Scientist: What surface does this nanobody cover on its target, an OmpA-like domain-containing protein from Bacteroidota?

The target sequence is: MKKIFLFSVSAAVLFFAACKQQQIVVNPGAVVSKDGTDDGLKNVKSEFEDASRTDEGIKFTLSSDVLFPTNSSYLTDKAKVELTKLAKLMKDDKSKKIRVDGHTDATGEEGYNVWLSDKRAASVKKYLEEAGVSGGRISTKGFGPSKPVADNKTADGRQKNRRVEVTILK

The starting binder is: QVQLQESGGGLVQPGGSLRLSCAASGSISSGYVMGWYRQVPGKERELVATIEDDGDTDFADSARGRFTISRGNAKNTVYLQMNNLKPEDTAVYYCWSFNIKNRSYSTWGQGTQVTVSS

Predicted structure:
Amino acid sequence: MKKIFLFSVSAAVLFFAACKQQQIVVNPGAVVSKDGTDDGLKNVKSEFEDASRTDEGIKFTLSSDVLFPTNSSYLTDKAKVELTKLAKLMKDDKSKKIRVDGHTDATGEEGYNVWLSDKRAASVKKYLEEAGVSGGRISTKGFGPSKPVADNKTADGRQKNRRVEVTILK
Amino acid sequence: QVQLQESGGGLVQPGGSLRLSCAASGSISSGYVMGWYRQVPGKERELVATIEDDGDTDFADSARGRFTISRGNAKNTVYLQMNNLKPEDTAVYYCWSFNIKNRSYSTWGQGTQVTVSS
């Protein structure tokens, strides 16, 4: 009887199939929680430190004083740096939608403040679209002074109220 | 002072259309934004659509793609064309104007009822 060398090549095929089936990096830097869900919060916090989980998704805040000149909806150069970071996050995970909510403090005329905050949210959306985020993924609304997060009677409180809230939706 | 008069409200079936008109009395020069807010009883007014004197328009997400806003030839009249109306569009619609350069008080119309019901 002649020697038959049977080398299994099937192990090499299994290695390639296992490697291909283990496309581990669907969301680079994503943290899988104990329950096995990918929340993405760590990745968002790497760019926006104040990011936190809410019932609607991951929320963070940008100061309107940083994003816009006084009484303007035009984006500053600093705003464009911040929004380019957000655009990258959204392009890295195309399954997510965002909501952009504009807010003011309670000084000045309410109808104007609602209009200004809406224009500001729209400017954010326009920049994200120009940076390659599909407009269908971005919703906007201006609230003017109706949703304060701090005391409008203090300068510090008014500064906190002058904000854009971004929610990366579940 | 500028005064605003709305017209064109009414009852319409879902999927129907209405055209609201807002006529301004007095002089509306450059630097004005005009537009429409709406209010459901017990809720705050919400912005629907605006148009600036240079023709720049903006829309709430709920209105975008269904509503259009325009100014008349003399620029003293603003129109809101509302298409594909839904029950959630039921509200009192207010014409609004504001001088952006002077940032004076808002001027509001008296409101016109829009009801979308089957």

Colleague: Mostly a helix bearing the target's aromatic Tyr112 and Trp115 and charged Asp118 and Lys119, plus nearby loops and a strand. Numbering runs sequentially along each chain, without an antibody scheme. All structures and binding effects here are computed, not measured.

Scientist: The first trial changes binder phenylalanine 98, which rests against target Glu109 and Tyr112, to leucine. Is predicted binding more or less avid?

Colleague: Less avid, it seems. Leucine touches target Tyr112 and Trp115 but leaves Glu109, and other binder contacts with Trp115 and Lys119 disappear. A flat ring probably fits this patch better.

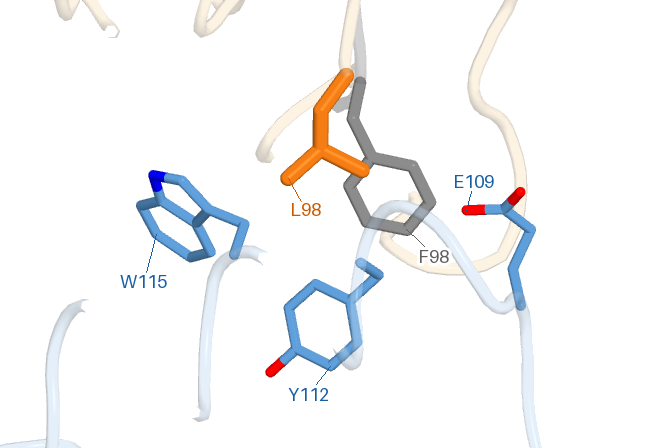
Phenylalanine 98 to leucine, with the old side chain gray, the new one orange, and target Glu109, Tyr112 and Trp115 blue. Only one of the repeated predictions is pictured each time, with dashes for its possible hydrogen bonds; the text counts only contacts that most of the models share.

Scientist: Consider valine 33 to leucine with serine 104 to asparagine. The valine touches target Trp115, while the serine grazes Glu109. Does the pair raise, lower or preserve binding?

Colleague: It lowers predicted binding. Both positions keep their contacts, but binder Glu46 loses its salt bridge to target Lys141. Neither mutation can be blamed alone.

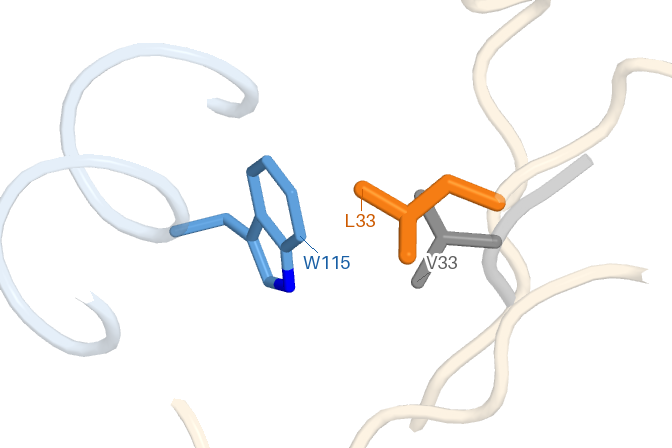
Valine 33 to leucine, beside target Trp115.

Scientist: Binder Glu52 lies against target Trp115 and pairs with Lys119. Is the glutamate 52 to lysine variant predicted to be the better binder?

Colleague: No, predicted comparable, so it is not kept. Lysine retains the Trp115 contact and loses the salt bridge, which may be dispensable because binder Asp56 also pairs with Lys119.

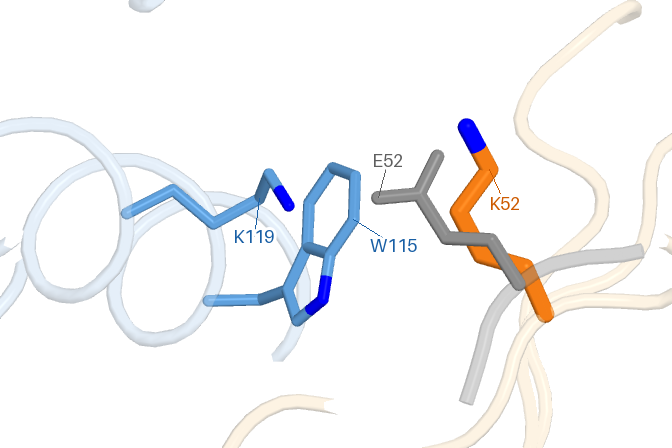
Glutamate 52 to lysine, beside target Trp115 and Lys119.

Scientist: Binder Asp58 sits near target Asp118, another negative charge. After changing aspartate 58 to tryptophan, is binding more or less avid?

Colleague: Less avid, the prediction suggests. The variant cannot be placed reliably on the target, so contacts offer no explanation.

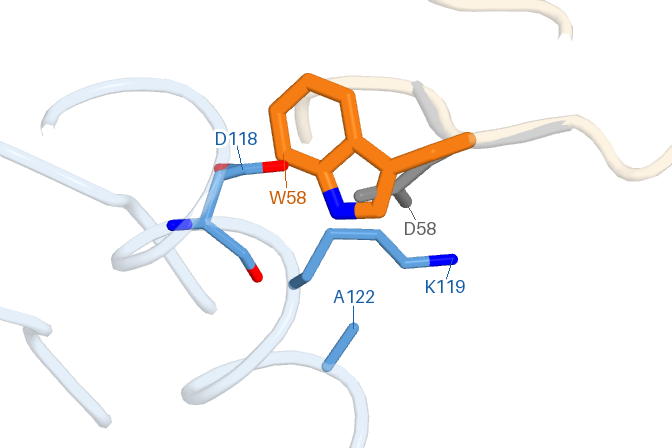
Aspartate 58 to tryptophan, overlaid on the earlier design's pose near target Asp118, Lys119 and Ala122.

Scientist: Consider threonine 50 to serine. The threonine both presses against and hydrogen-bonds to target Trp115. What happens to binding?

Colleague: It is predicted to rise, making this the best design so far. Serine keeps the hydrogen bond without the packing. Removing a methyl group may give the target's bulky ring room to settle.

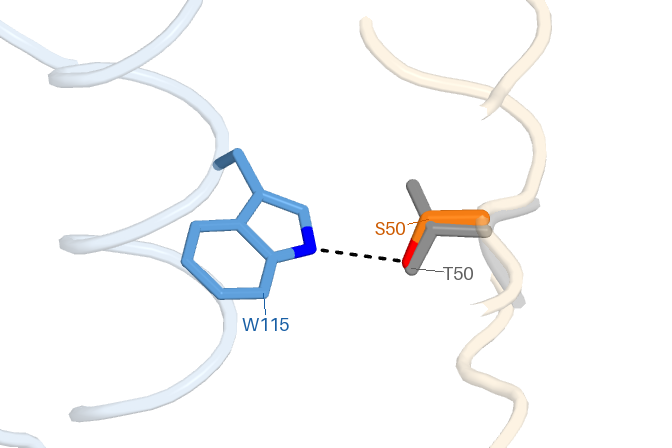
Threonine 50 to serine, beside target Trp115.

Scientist: With Ser50 carried forward, the next trial changes phenylalanine 98, still against target Glu109 and Tyr112, to tyrosine. Is it predicted to bind better?

Colleague: No, about the same, so phenylalanine stays. Tyrosine touches both target residues too, suggesting that the ring does the work and the hydroxyl adds little.

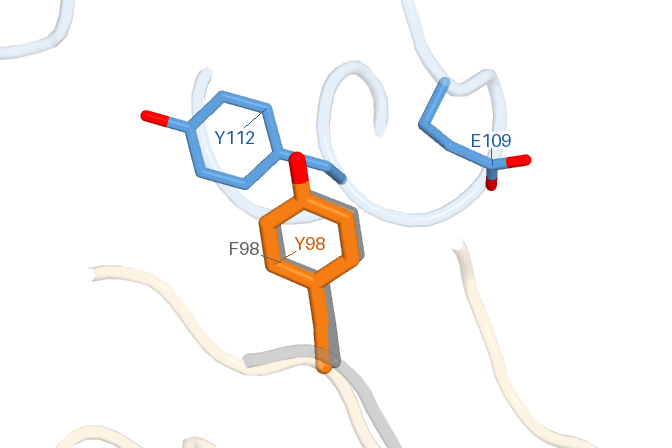
Phenylalanine 98 to tyrosine, beside target Glu109 and Tyr112.

Scientist: After changing serine 50, the hydrogen-bond partner of target Trp115, to phenylalanine, does the binder hold on more or less avidly?

Colleague: Far less avidly, as modelled. The ring meets target Trp115 and Lys119 but cannot make that bond, and binder Leu47 and Glu52 lose contact with Trp115. Crowding is a likely cause.

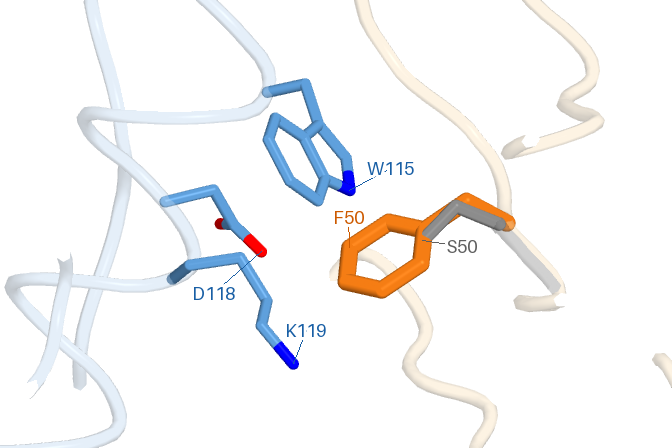
Serine 50 to phenylalanine, beside target Trp115, Asp118 and Lys119.

Scientist: Consider aspartate 58 to proline. In the best design so far, the aspartate lies near target Asp118 and touches Lys119. Does binding rise, fall or hold?

Colleague: It is expected to fall. Proline makes no consistent target contact, and binder Asp56 loses its salt bridge to Lys119. Removing the charge apparently isn't enough, and proline may distort the backbone.

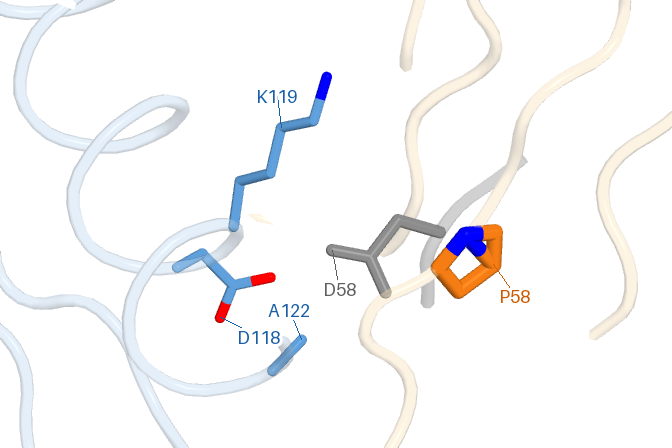
Aspartate 58 to proline, near target Asp118, Lys119 and Ala122.

Scientist: Another trial changes that same aspartate 58 to leucine, together with serine 106 to histidine. The serine touches and hydrogen-bonds to target Glu109. Is this variant predicted to be better?

Colleague: Yes, predicted better, and both mutations join the best design so far. Leu58 lies against target Asp118 and Lys119. His106 touches target Glu109 without the hydrogen bond, while binder Trp96 and Trp108 gain bonds to that glutamate. Replacing repulsion with packing plausibly helps, but the two mutations' contributions cannot be separated.

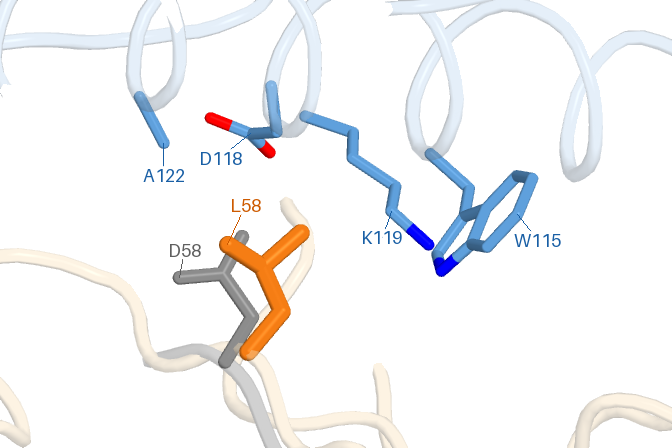
Aspartate 58 to leucine, near target Trp115, Asp118, Lys119 and Ala122.

Scientist: Now glutamate 52 to lysine comes with arginine 103 to proline. The glutamate contacts target Trp115 and Lys119, and the arginine contacts target Asn71 and Tyr112. Is binding more or less avid?

Colleague: Far less avid by prediction, with no trustworthy bound arrangement. Lysine alone is tolerated in the starting design, so proline may be disturbing the binder's CDR3 loop, though the changed background leaves that uncertain.

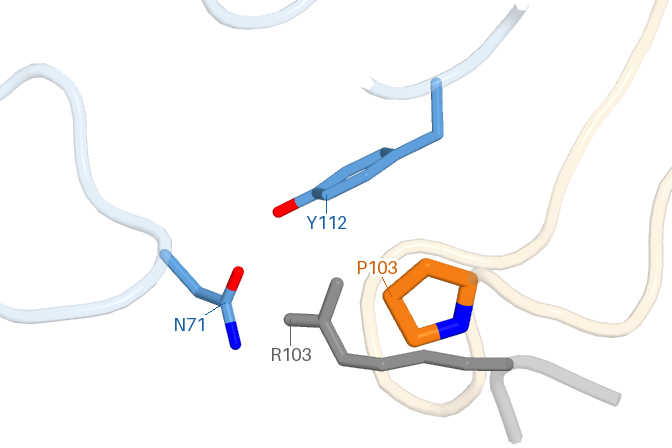
Arginine 103 to proline, with target Asn71 and Tyr112.

Scientist: Consider leucine 58 to isoleucine, where leucine touches target Asp118 and Lys119. Does it raise, lower or preserve binding?

Colleague: It lowers predicted binding sharply. Isoleucine reaches only Lys119, and the salt bridge from binder Glu46 to target Lys141 goes. The two side chains are the same size, so where they branch probably matters.

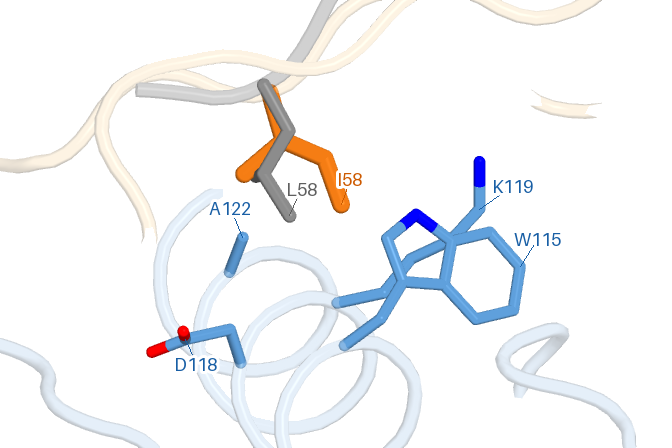
Leucine 58 to isoleucine, near target Trp115, Asp118, Lys119 and Ala122.

Scientist: Binder Val33 touches target Trp115. Is the valine 33 to isoleucine variant predicted to be the better binder?

Colleague: Yes, predicted better, and it becomes the best design so far. Isoleucine spans target Tyr112 and Trp115. That extra reach seems to outweigh the contacts lost between binder Ile100 and target Trp115, and between binder Arg103 and target Asn71.

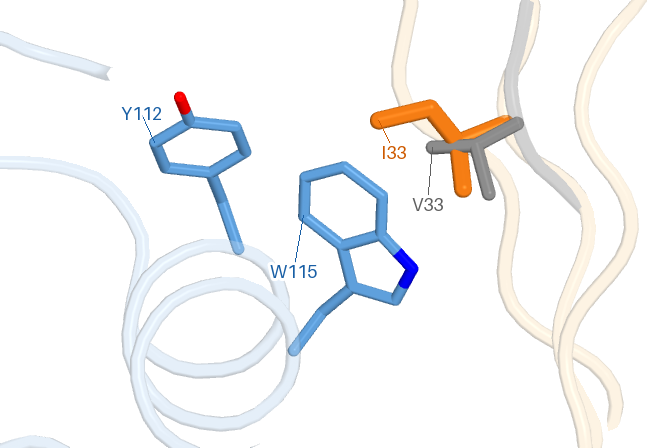
Valine 33 to isoleucine, beside target Tyr112 and Trp115.

Scientist: Binder Phe98 and Arg103 both touch target Tyr112, and Phe98 also meets Glu109. After phenylalanine 98 to isoleucine plus arginine 103 to threonine, is binding more or less avid?

Colleague: Much less avid, as computed. Isoleucine keeps both partners, but threonine only brushes them, and binder Trp96 loses its hydrogen bond to Glu109. The smaller side chains may cover this patch poorly.

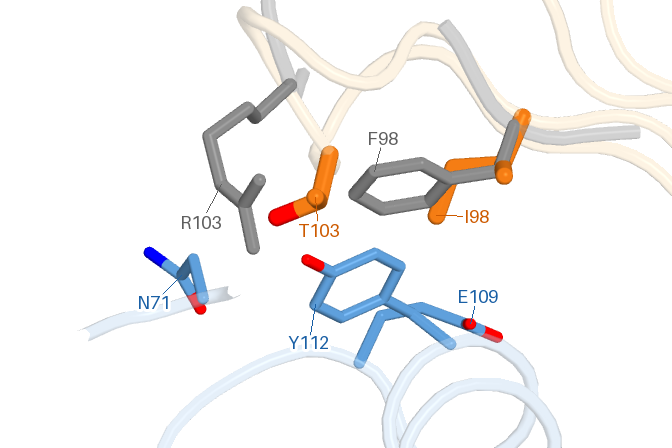
Phenylalanine 98 to isoleucine and arginine 103 to threonine, near target Asn71, Glu109 and Tyr112.

Scientist: Consider phenylalanine 98 to isoleucine alone, replacing the ring against target Glu109 and Tyr112. What does that do to binding?

Colleague: It greatly lowers predicted binding, even with binder Arg103 intact. Isoleucine touches the same residues, but binder Ile33 loses target Tyr112, and binder Tyr37 no longer nestles against target Gly111. The ring may help seat its neighbours.

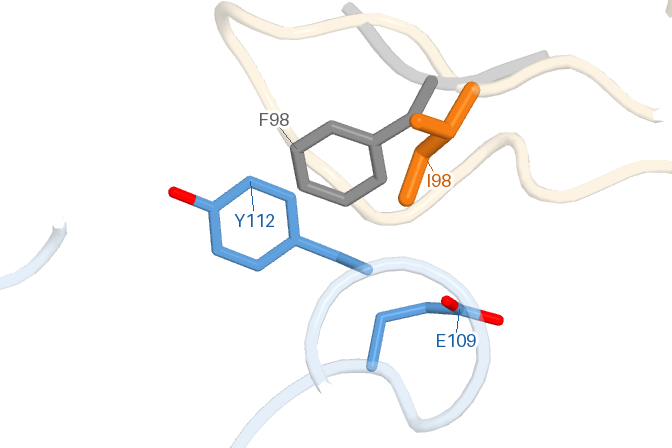
Phenylalanine 98 to isoleucine, beside target Glu109 and Tyr112.

Scientist: At that same patch, is the phenylalanine 98 to valine variant predicted to bind better?

Colleague: No, predicted far worse. Valine only skims target Tyr112 and loses Glu109, probably because it is too short.

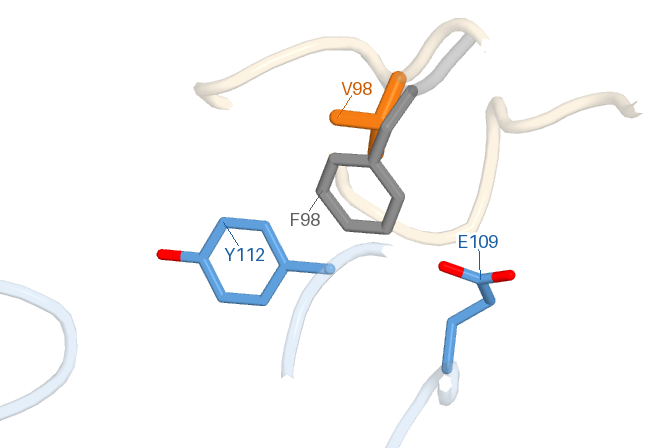
Phenylalanine 98 to valine, near target Glu109 and Tyr112.

Scientist: Which design comes out best overall?

Colleague: The one combining valine 33 to isoleucine, threonine 50 to serine, aspartate 58 to leucine and serine 106 to histidine. It is predicted to bind far better than the start, with a confidently modelled interface.

Its sequence is: QVQLQESGGGLVQPGGSLRLSCAASGSISSGYIMGWYRQVPGKERELVASIEDDGDTLFADSARGRFTISRGNAKNTVYLQMNNLKPEDTAVYYCWSFNIKNRSYHTWGQGTQVTVSS

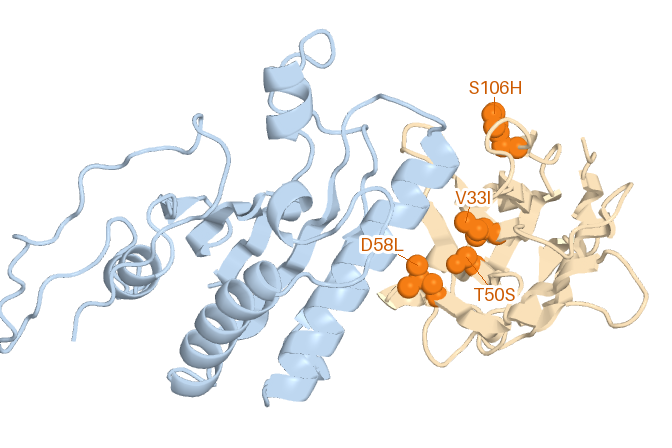
The final complex, with the target pale blue, the binder pale orange, and side chains that differ from the start as orange spheres.

Scientist: So what does this target want from a binder?

Colleague: The predictions favor close hydrophobic packing around target Tyr112 and Trp115, supplied by binder Ile33, Leu47, Trp96 and an aromatic ring at 98, with a small hydrogen-bonding serine at 50. They also favor, as a pair, binder Leu58 against target Asp118 and Lys119 and binder His106 against target Glu109.

Around that core, binder Tyr37 and Asp61 hydrogen-bond to the target backbone, and binder Glu46, Glu52 and Asp56 pair with target lysines, though the bridge from Glu52 looks dispensable in the starting design.

The predictions argue against aliphatic replacements at binder position 98, a bulky ring at 50, and tryptophan, proline or isoleucine at 58. Replacing binder Arg103 also fares poorly, but is seen only alongside other mutations. On this surface, a side chain's shape appears to matter as much as its hydrophobicity.